The binder covers a largely helical, leucine-rich surface near the C-terminus of its target, an aspartyl protease from a Deltaproteobacteria bacterium. The starting design, a 94-residue minibinder, meets this surface with its first and third helices.

Target sequence: MGMTEVPVRVVNLADASRLAEVDLVVDSGAIYSVVPGGVLRRIGVEPHEVQTFDLAYGESVRSSVGDVRYEVADRSGAAPVIFGRRGDASLLGVVTRLRLDPLRRLLRPLRLMIA

Starting binder: HMSLAEKRAEFARNLKTVQNGLVEAAPYIDIPENLKEYKKLVKIAKKIAKLYKKAKTPKKFKKVQKKFRKLILRLMKLLEKLMAEEEARAAANQ

Here is the predicted structure of the unmutated complex.
């Protein structure tokens, strides 16, 4: 089976006119989405922290983290993004998928029905 | 303030939304405990749809509405559990 790539529009939260389209691999093992750091900087996304991420075999990596709006087909949502380094895979992670996720979209009308 | 006809129309729209939501949620059911609950909710939704068609009086319709409210609460609990489990798995992999 081949990998599933999804075209995603990544949008600067502070300036919606600043955006880029990227292909992200859907990866159920990735917590956060990874977008090439050059792309994020080009659209003006600023990292707000550095986090340590554990890798296989006990190794760790430190990566810059920011926030963007993701647009996939007719869905959108804000979520953290990891600034990918050269050679890093470009990934659509679980946290982003939850923010775009039909489960969240399903909960909203249910809450209104019982309010 | 709503008439019975208006309440029935709103109920039908909400029931359709819940039925569609159950279909959309199916791919996200990933462990046996959650699958058991999901299957029960699907059965209950089908039963409520049948009872709704037969509920011709306000009293019968009110009973169907009470059952539907219980279904909604259980479905919300399942969805929230699924989301929390995903977030916990994501956090454990950091």
């Amino acid at each position: 089976m081949g990998m599933t790539e999804v075209p995603v529009r990544v949008v600067n939260l502070a300036d919606a006119s600043r955006l880029a389209e990227v292909d992200l691999v859907v990866d159920s093992g990735a917590i956060y989405s990874v977008v090439p750091g050059g792309v994020l900087r080009r659209i003006g996304v600023e990292p707000h922290e550095v986090q340590t991420f554990d890798l296989a075999y006990g190794e760790s990596v430190r990566s810059s983290v920011g926030d963007v709006r993701y647009e996939v087909a007719d869905r959108s949502g804000a979520a953290p993004v990891i600034f990918g380094r050269r050679g890093d895979a470009s990934l659509l992670g679980v946290v982003t998928r939850l923010r775009l996720d039909p489960l969240r979209r399903l909960l909203r009308p249910l809450r209104l029905m019982i309010a | 303030h709503m008439s019975l006809a208006e309440k029935r129309a709103e109920f039908a729209r909400n029931l359709k939304t819940v039925q569609n939501g159950l279909v959309e949620a199916a791919p996200y059911i990933d462990i046996p405990e959650n699958l058991k609950e999901y299957k029960k909710l699907v059965k209950i939704a089908k039963k409520i749809a049948k009872l709704y068609k037969k509920a011709k009086t306000p009293k019968k319709f009110k009973k169907v509405q009470k059952k539907f409210r219980k279904l909604i609460l259980r479905l919300m609990k399942l969805l929230e559990k699924l989301m929390a489990e995903e977030e916990a798995r994501a956090a454990a992999n950091q």

All structures here are predicted, and every effect on binding is judged from those models rather than measured. Each trial is compared with the reference, the best design so far, beginning with the starting binder. Replacements are carried forward only when the variant becomes the reference.

## Trial 1: position 79

Problem: Leu79, in the binder's third helix, rests against the target's Leu106 and Leu107. What does threonine in place of Leu79 do?

Solution: The modelled interaction gets weaker, and the binder can no longer be placed with confidence. Threonine is shorter and partly polar, so it probably cannot cover the two target leucines.

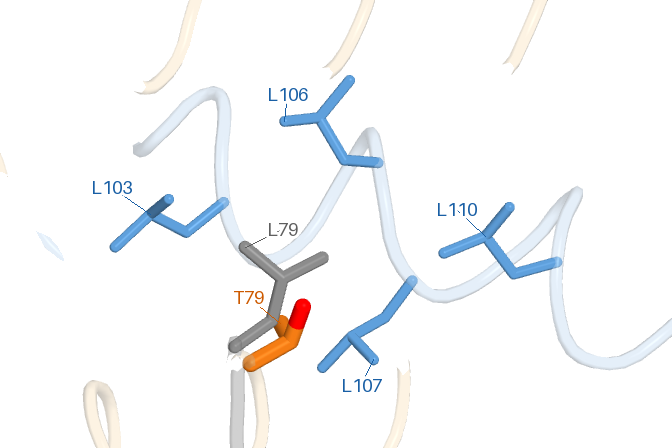
Threonine in place of Leu79 near the target's Leu106 and Leu107, with the old side chain gray, the new one orange and target residues blue. Dashes in these pictures mark polar contacts in a single prediction; a bond that most other predictions lack is treated as absent in the text.

## Trial 2: positions 28 and 90

Problem: The binder's Tyr28, in the first helix, lies against the target's Pro102 and Leu103, while its Ala90, in the third, has no consistent partner. What follows from tryptophan in place of Tyr28 together with glutamate in place of Ala90?

Solution: The modelled interaction stays about the same. Trp28 keeps both contacts and adds the target's Arg75, and Glu90 forms a salt bridge with the target's Arg97. The binder's Met76 loses the target's Ile114, so gains and losses may cancel.

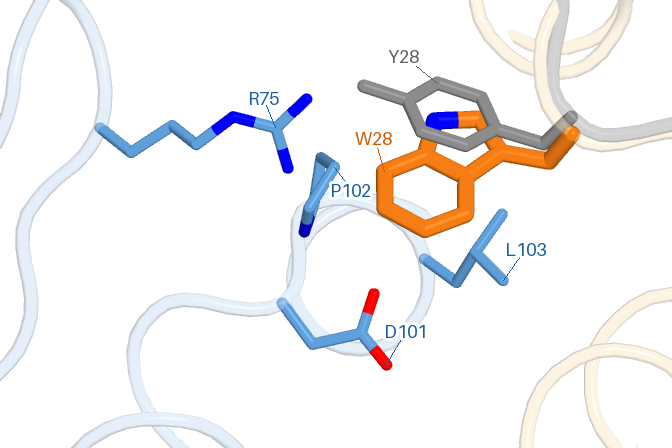
Tryptophan in place of Tyr28, with the target's Arg75, Pro102 and Leu103.

## Trial 3: position 86

Problem: Glu86, in the binder's third helix, makes no lasting contact with the target. How does aspartate in place of Glu86 fare?

Solution: There is no clear change in the modelled interaction. Asp86 forms a salt bridge with the target's Arg75, but a charge pair at the rim, competing with water, may be worth little.

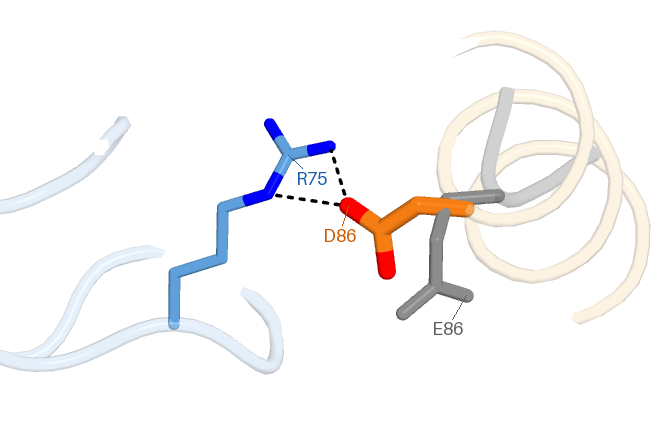
Aspartate in place of Glu86, with the target's Arg75.

## Trial 4: position 79

Problem: What happens with alanine in place of Leu79, the binder residue lying against the target's Leu106 and Leu107?

Solution: The result is a weaker modelled interaction, with no reliable placement of the binder. Alanine is nonpolar yet loses as threonine does, which suggests that this position needs leucine's reach and bulk.

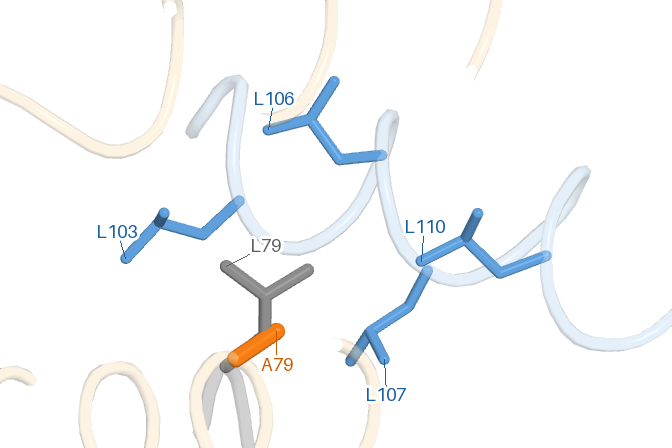
Alanine in place of Leu79, near the target's Leu106 and Leu107.

## Trial 5: position 75

Problem: Leu75, in the binder's third helix, touches the target's Leu110. What is the effect of isoleucine in place of Leu75?

Solution: The modelled interaction holds level. Ile75 touches the same residue, and the binder's Leu82 picks up the target's Leu103. Either isomer apparently supplies enough nonpolar surface.

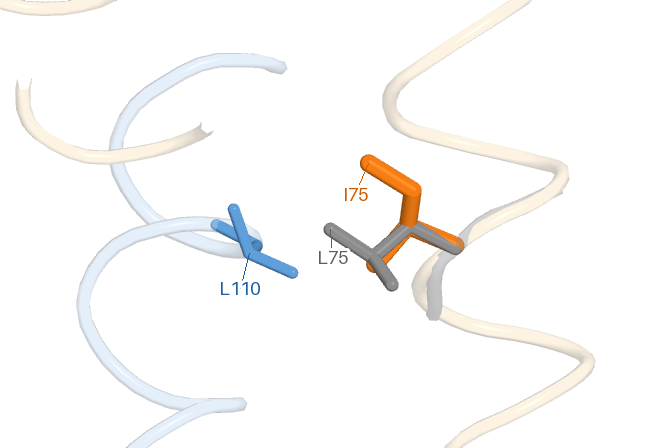
Isoleucine in place of Leu75, with the target's Leu110.

## Trial 6: positions 28 and 93

Problem: The binder's Tyr28 contacts the target's Pro102 and Leu103, and its Asn93, in the tail, has no regular partner. What comes of tryptophan in place of Tyr28 and tryptophan in place of Asn93?

Solution: The modelled interaction gets stronger, and this variant becomes the reference. Trp28 adds the target's Val72, Leu92 and Arg97 to the old contacts, while Trp93 meets the target's Ile31. The binder's Arg89 reaches the target's Ser28, though it also nears the like-charged Arg97.

The two large rings probably bury more nonpolar surface. Neither can take sole credit, and Trp28 brought no net gain when paired with Glu90 in trial 2.

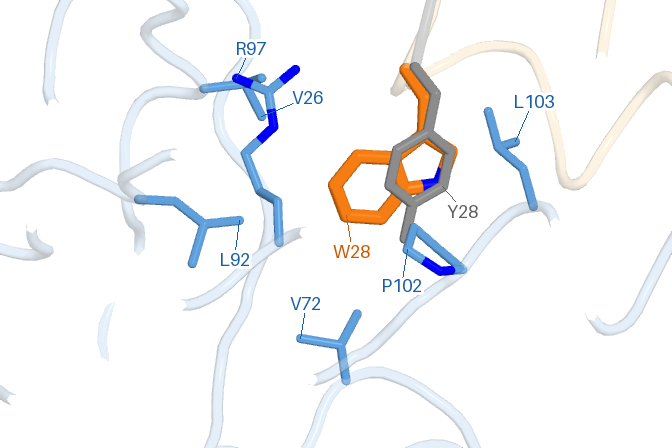
Tryptophan in place of Tyr28, among the target's Val72, Leu92, Arg97, Pro102 and Leu103.

## Trial 7: position 28

Problem: The binder's Trp28 now sits among the target's Val72, Leu92, Arg97, Pro102 and Leu103. What does leucine in place of Trp28 do?

Solution: It weakens the modelled interaction. Leu28 keeps only Pro102 and Leu103 from that set, adding a backbone hydrogen bond to the target's Arg99. The binder moves, and its Glu86 loses a salt bridge with the target's Arg97. Leucine seems too small to span this pocket.

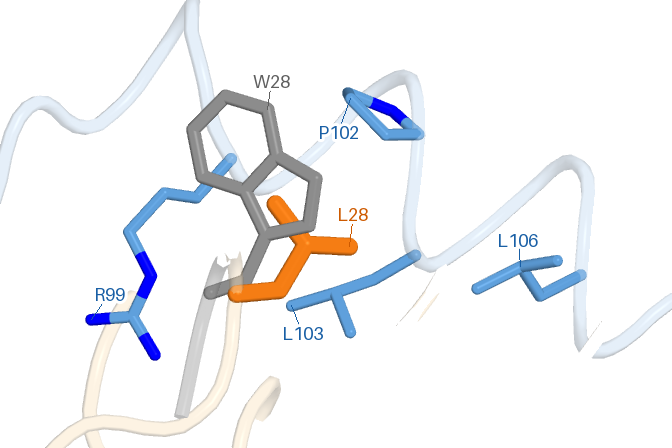
Leucine in place of Trp28, with the target's Arg99, Pro102 and Leu103.

## Trial 8: position 83

Problem: Met83, in the binder's third helix, lies against the target's Leu103, Arg104 and Leu107. How does glutamine in place of Met83 compare?

Solution: The modelled interaction is essentially unchanged. Gln83 keeps Leu103, loses the other two and hydrogen-bonds to the target's Asp101. The new polar bond plausibly offsets the lost packing.

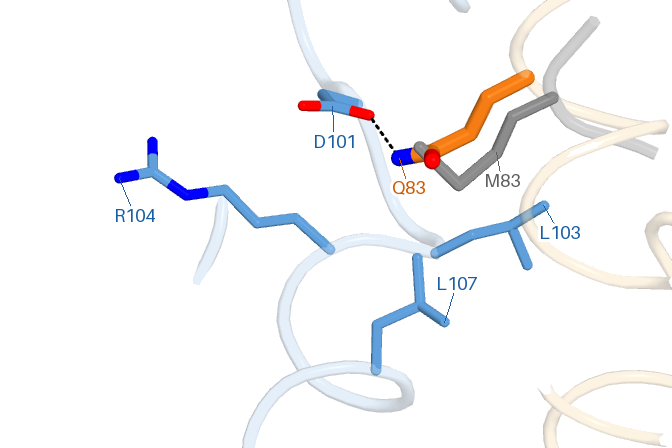
Glutamine in place of Met83, with the target's Asp101, Leu103, Arg104 and Leu107.

## Trial 9: position 26

Problem: Ala26, in the binder's first helix, has no consistent contact with the target. What follows from arginine in place of Ala26?

Solution: A stronger modelled interaction makes this the new reference. Arg26 only grazes the target's Gly2 and Thr4, too little to explain the gain. Nearby, the binder's Asp30 hydrogen-bonds to the target's Ser28, despite approaching the like-charged Asp27, and the binder's Ile31 also settles against Ser28. The benefit may come indirectly, through the seating of this loop.

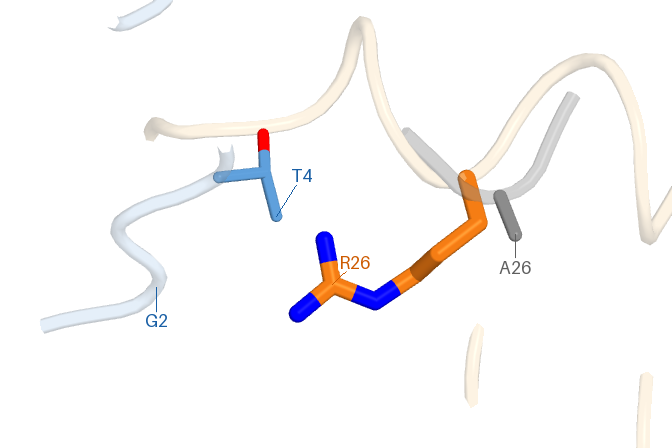
Arginine in place of Ala26, with the target's Gly2 and Thr4.

## Trial 10: position 26

Problem: The binder's Arg26 brushes the target's Gly2 and Thr4. What happens with leucine in place of Arg26?

Solution: The modelled interaction gets much weaker. Leu26 does lie against the target's Thr4 and Val6, and the binder's Glu87 gains a salt bridge with the target's Arg104. However, the binder's Trp28 loses the target's Val6, and its Ile31 loses the target's Ser28. Leucine may claim Val6 at the tryptophan's expense, though that hardly explains the size of the drop.

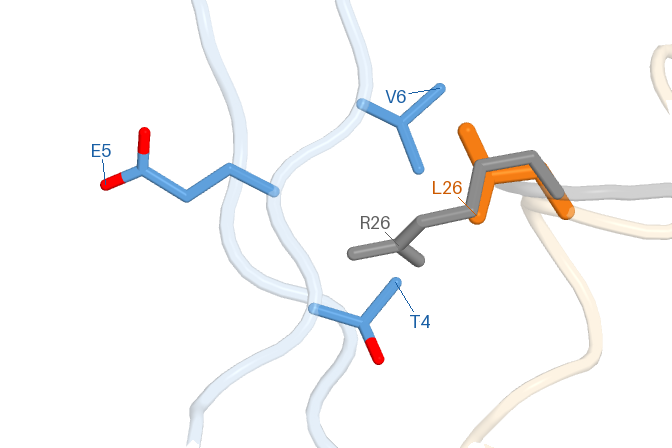
Leucine in place of Arg26, with the target's Thr4 and Val6.

## Trial 11: position 28

Problem: In the reference, the binder's Trp28 touches the target's Val6, Val26, Val72, Leu92, Arg97, Pro102 and Leu103, with a backbone hydrogen bond to Arg97. What does histidine in place of Trp28 do?

Solution: The modelled interaction weakens sharply. His28 retains just Pro102 and Leu103, the binder repositions, and its Asp30 loses the target's Val26 and Ser28. A smaller, more polar ring probably cannot fill this greasy pocket.

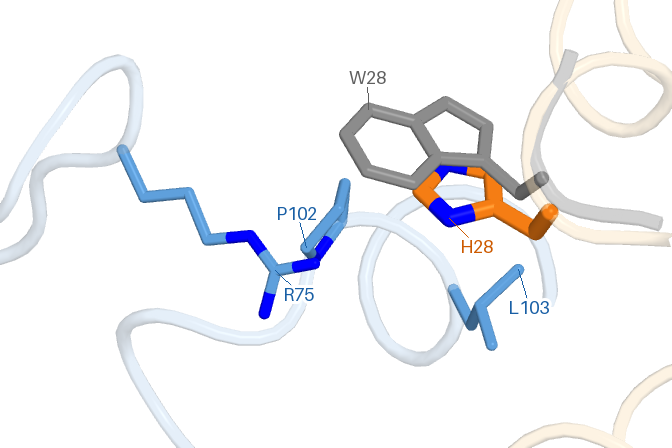
Histidine in place of Trp28, with the target's Arg75, Pro102 and Leu103.

## Trial 12: position 28

Problem: With the binder's Trp28 in that same pocket, what is the effect of tyrosine in place of Trp28, restoring the starting residue?

Solution: The modelled interaction is far weaker. Tyr28 touches the target's Arg99, Pro102 and Leu103 but none of the pocket's valines. The binder slides, making new contacts through Met83, Ala90 and Trp93, while its Asp30 loses the target's Val26 and Ser28. This single replacement isolates tryptophan's value in the current design, which likely lies in its broad double ring.

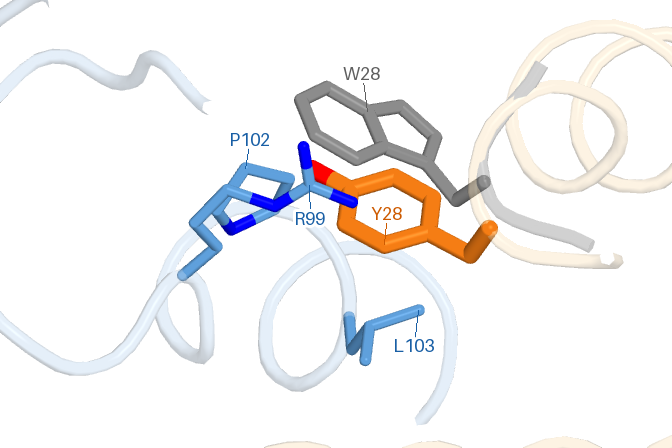
Tyrosine in place of Trp28, with the target's Arg99, Pro102 and Leu103.

## Trial 13: position 86

Problem: The binder's Glu86 now hydrogen-bonds to the target's Ser28, touches Val94 and Arg97, and forms a salt bridge with Arg97. How does aspartate in place of Glu86 fare in this setting?

Solution: The modelled interaction strengthens, and the variant becomes the reference. Asp86 keeps the salt bridge and lies against the target's Arg97 and Leu98, while the binder's Asp30 gains contact with the target's Asp27. The shorter acid may fit better now that this position faces Arg97. In trial 3, where it made no difference, it paired with the target's Arg75.

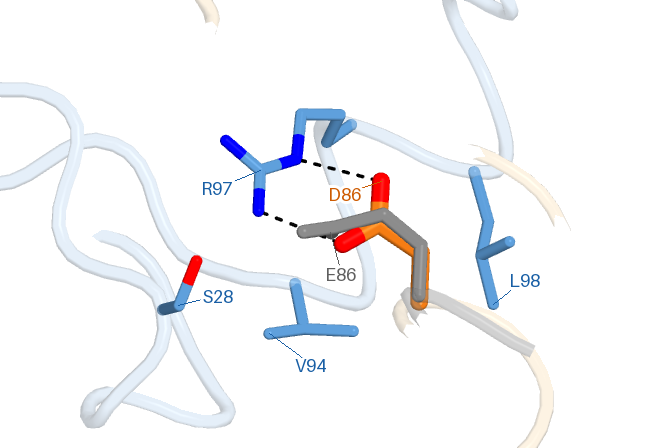
Aspartate in place of Glu86, with the target's Ser28, Val94, Arg97 and Leu98.

## Trial 14: position 90

Problem: The binder's Ala90 lightly touches the target's Ile31, Val94 and Leu98. What comes of glutamate in place of Ala90?

Solution: Again the modelled interaction gets stronger, giving a new reference. Glu90 rests on the target's Leu98 and forms a salt bridge with its Arg99. Glutamate's length probably lets it cover the leucine while reaching the charge. In trial 2 it had a different partner and brought no net gain, so the setting seems to matter.

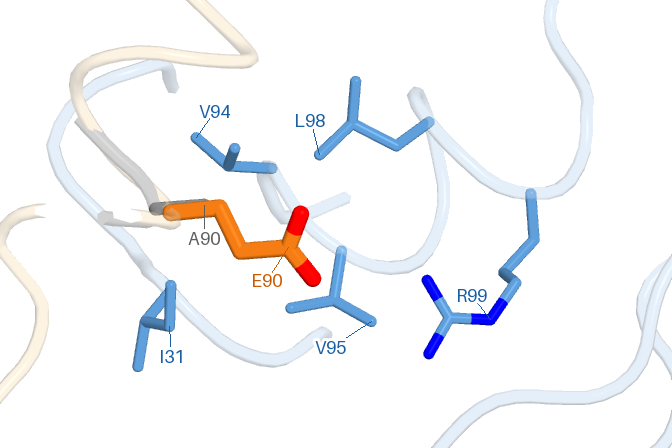
Glutamate in place of Ala90, with the target's Val94, Leu98 and Arg99.

## Trial 15: position 17

Problem: Thr17, in the binder's first helix, touches the target's Met113. What does valine in place of Thr17 do?

Solution: It leaves the modelled interaction about where it was. Val17 keeps Met113 and adds the target's Pro109. The two side chains are similar in shape, and the hydroxyl seems to matter little here.

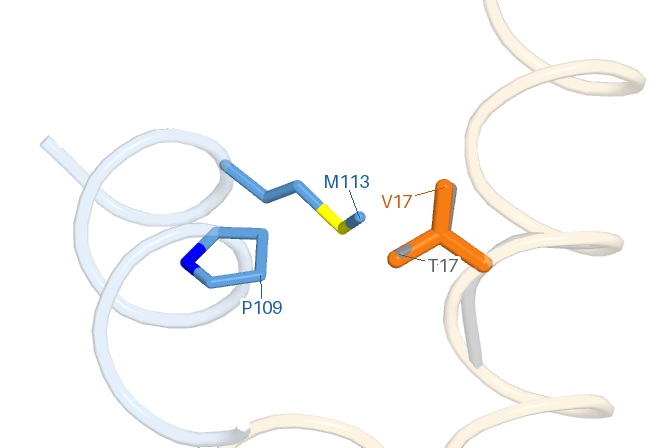
Valine in place of Thr17, with the target's Pro109 and Met113.

## Trial 16: positions 29 and 35

Problem: The binder's Ile29, in a loop, grazes the target's Thr4, and its Leu35, in the second helix, grazes the target's Gly2. What follows from valine in place of Ile29 together with methionine in place of Leu35?

Solution: The modelled interaction gets much weaker. Neither new residue keeps a target contact, and the binder shifts. Its Pro27 loses a backbone hydrogen bond to the target's Thr4, and its Trp28 loses the target's Val26 and Val72. The original residues may brace the segment carrying the tryptophan, but the two replacements cannot be judged separately.

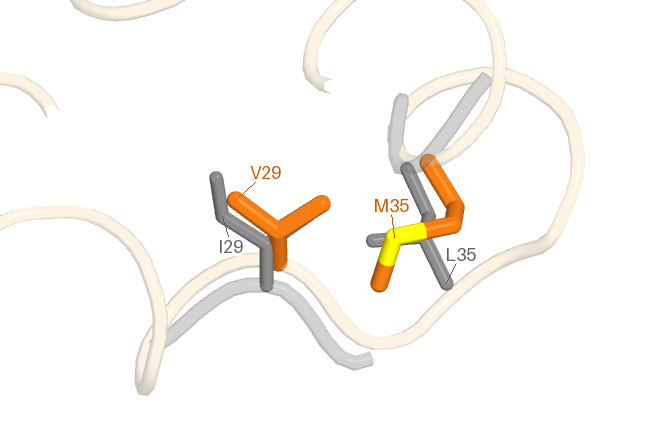
Valine in place of Ile29 and methionine in place of Leu35, with no target residue close enough to be drawn.

## The final design

The best design is the reference from trial 14, carrying Arg26, Trp28, Asp86, Glu90 and Trp93. Its interface is predicted with confidence, and its modelled interaction is far stronger than the starting binder's.

Final binder: HMSLAEKRAEFARNLKTVQNGLVEARPWIDIPENLKEYKKLVKIAKKIAKLYKKAKTPKKFKKVQKKFRKLILRLMKLLEKLMAEDEAREAAWQ

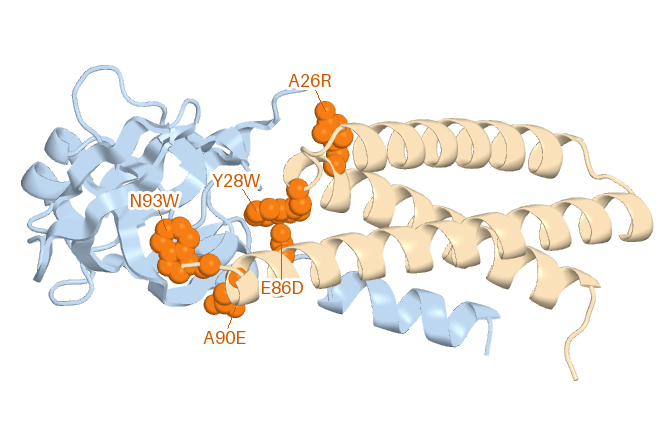
The whole final complex, with the target pale blue, the binder pale orange and the side chains that differ from the start as orange spheres.

## What this target wants

The predictions favor nonpolar side chains along the target's C-terminal helical surface. The binder's Ile72, Leu75, Met76, Leu79 and Met83 cover the target's Leu103, Leu106, Leu107 and Leu110. Binder position 79 needs leucine's bulk, whereas 75 tolerates isoleucine, 83 glutamine and 17 valine.

They also favor tryptophan at binder position 28, filling the pocket around the target's Val6, Val26, Val72 and Leu92, with arginine nearby at 26. Aspartate at 86 and glutamate at 90 then suit the target's Arg97 and Arg99. The binder's Trp93 covers the target's Ile31 and Phe53, although its own contribution is untested.

The models argue against small residues at binder position 79, smaller side chains at 28, leucine at 26, and valine at 29 combined with methionine at 35. Added contacts alone are a poor guide, since the same replacement can be neutral in one arrangement and helpful in another.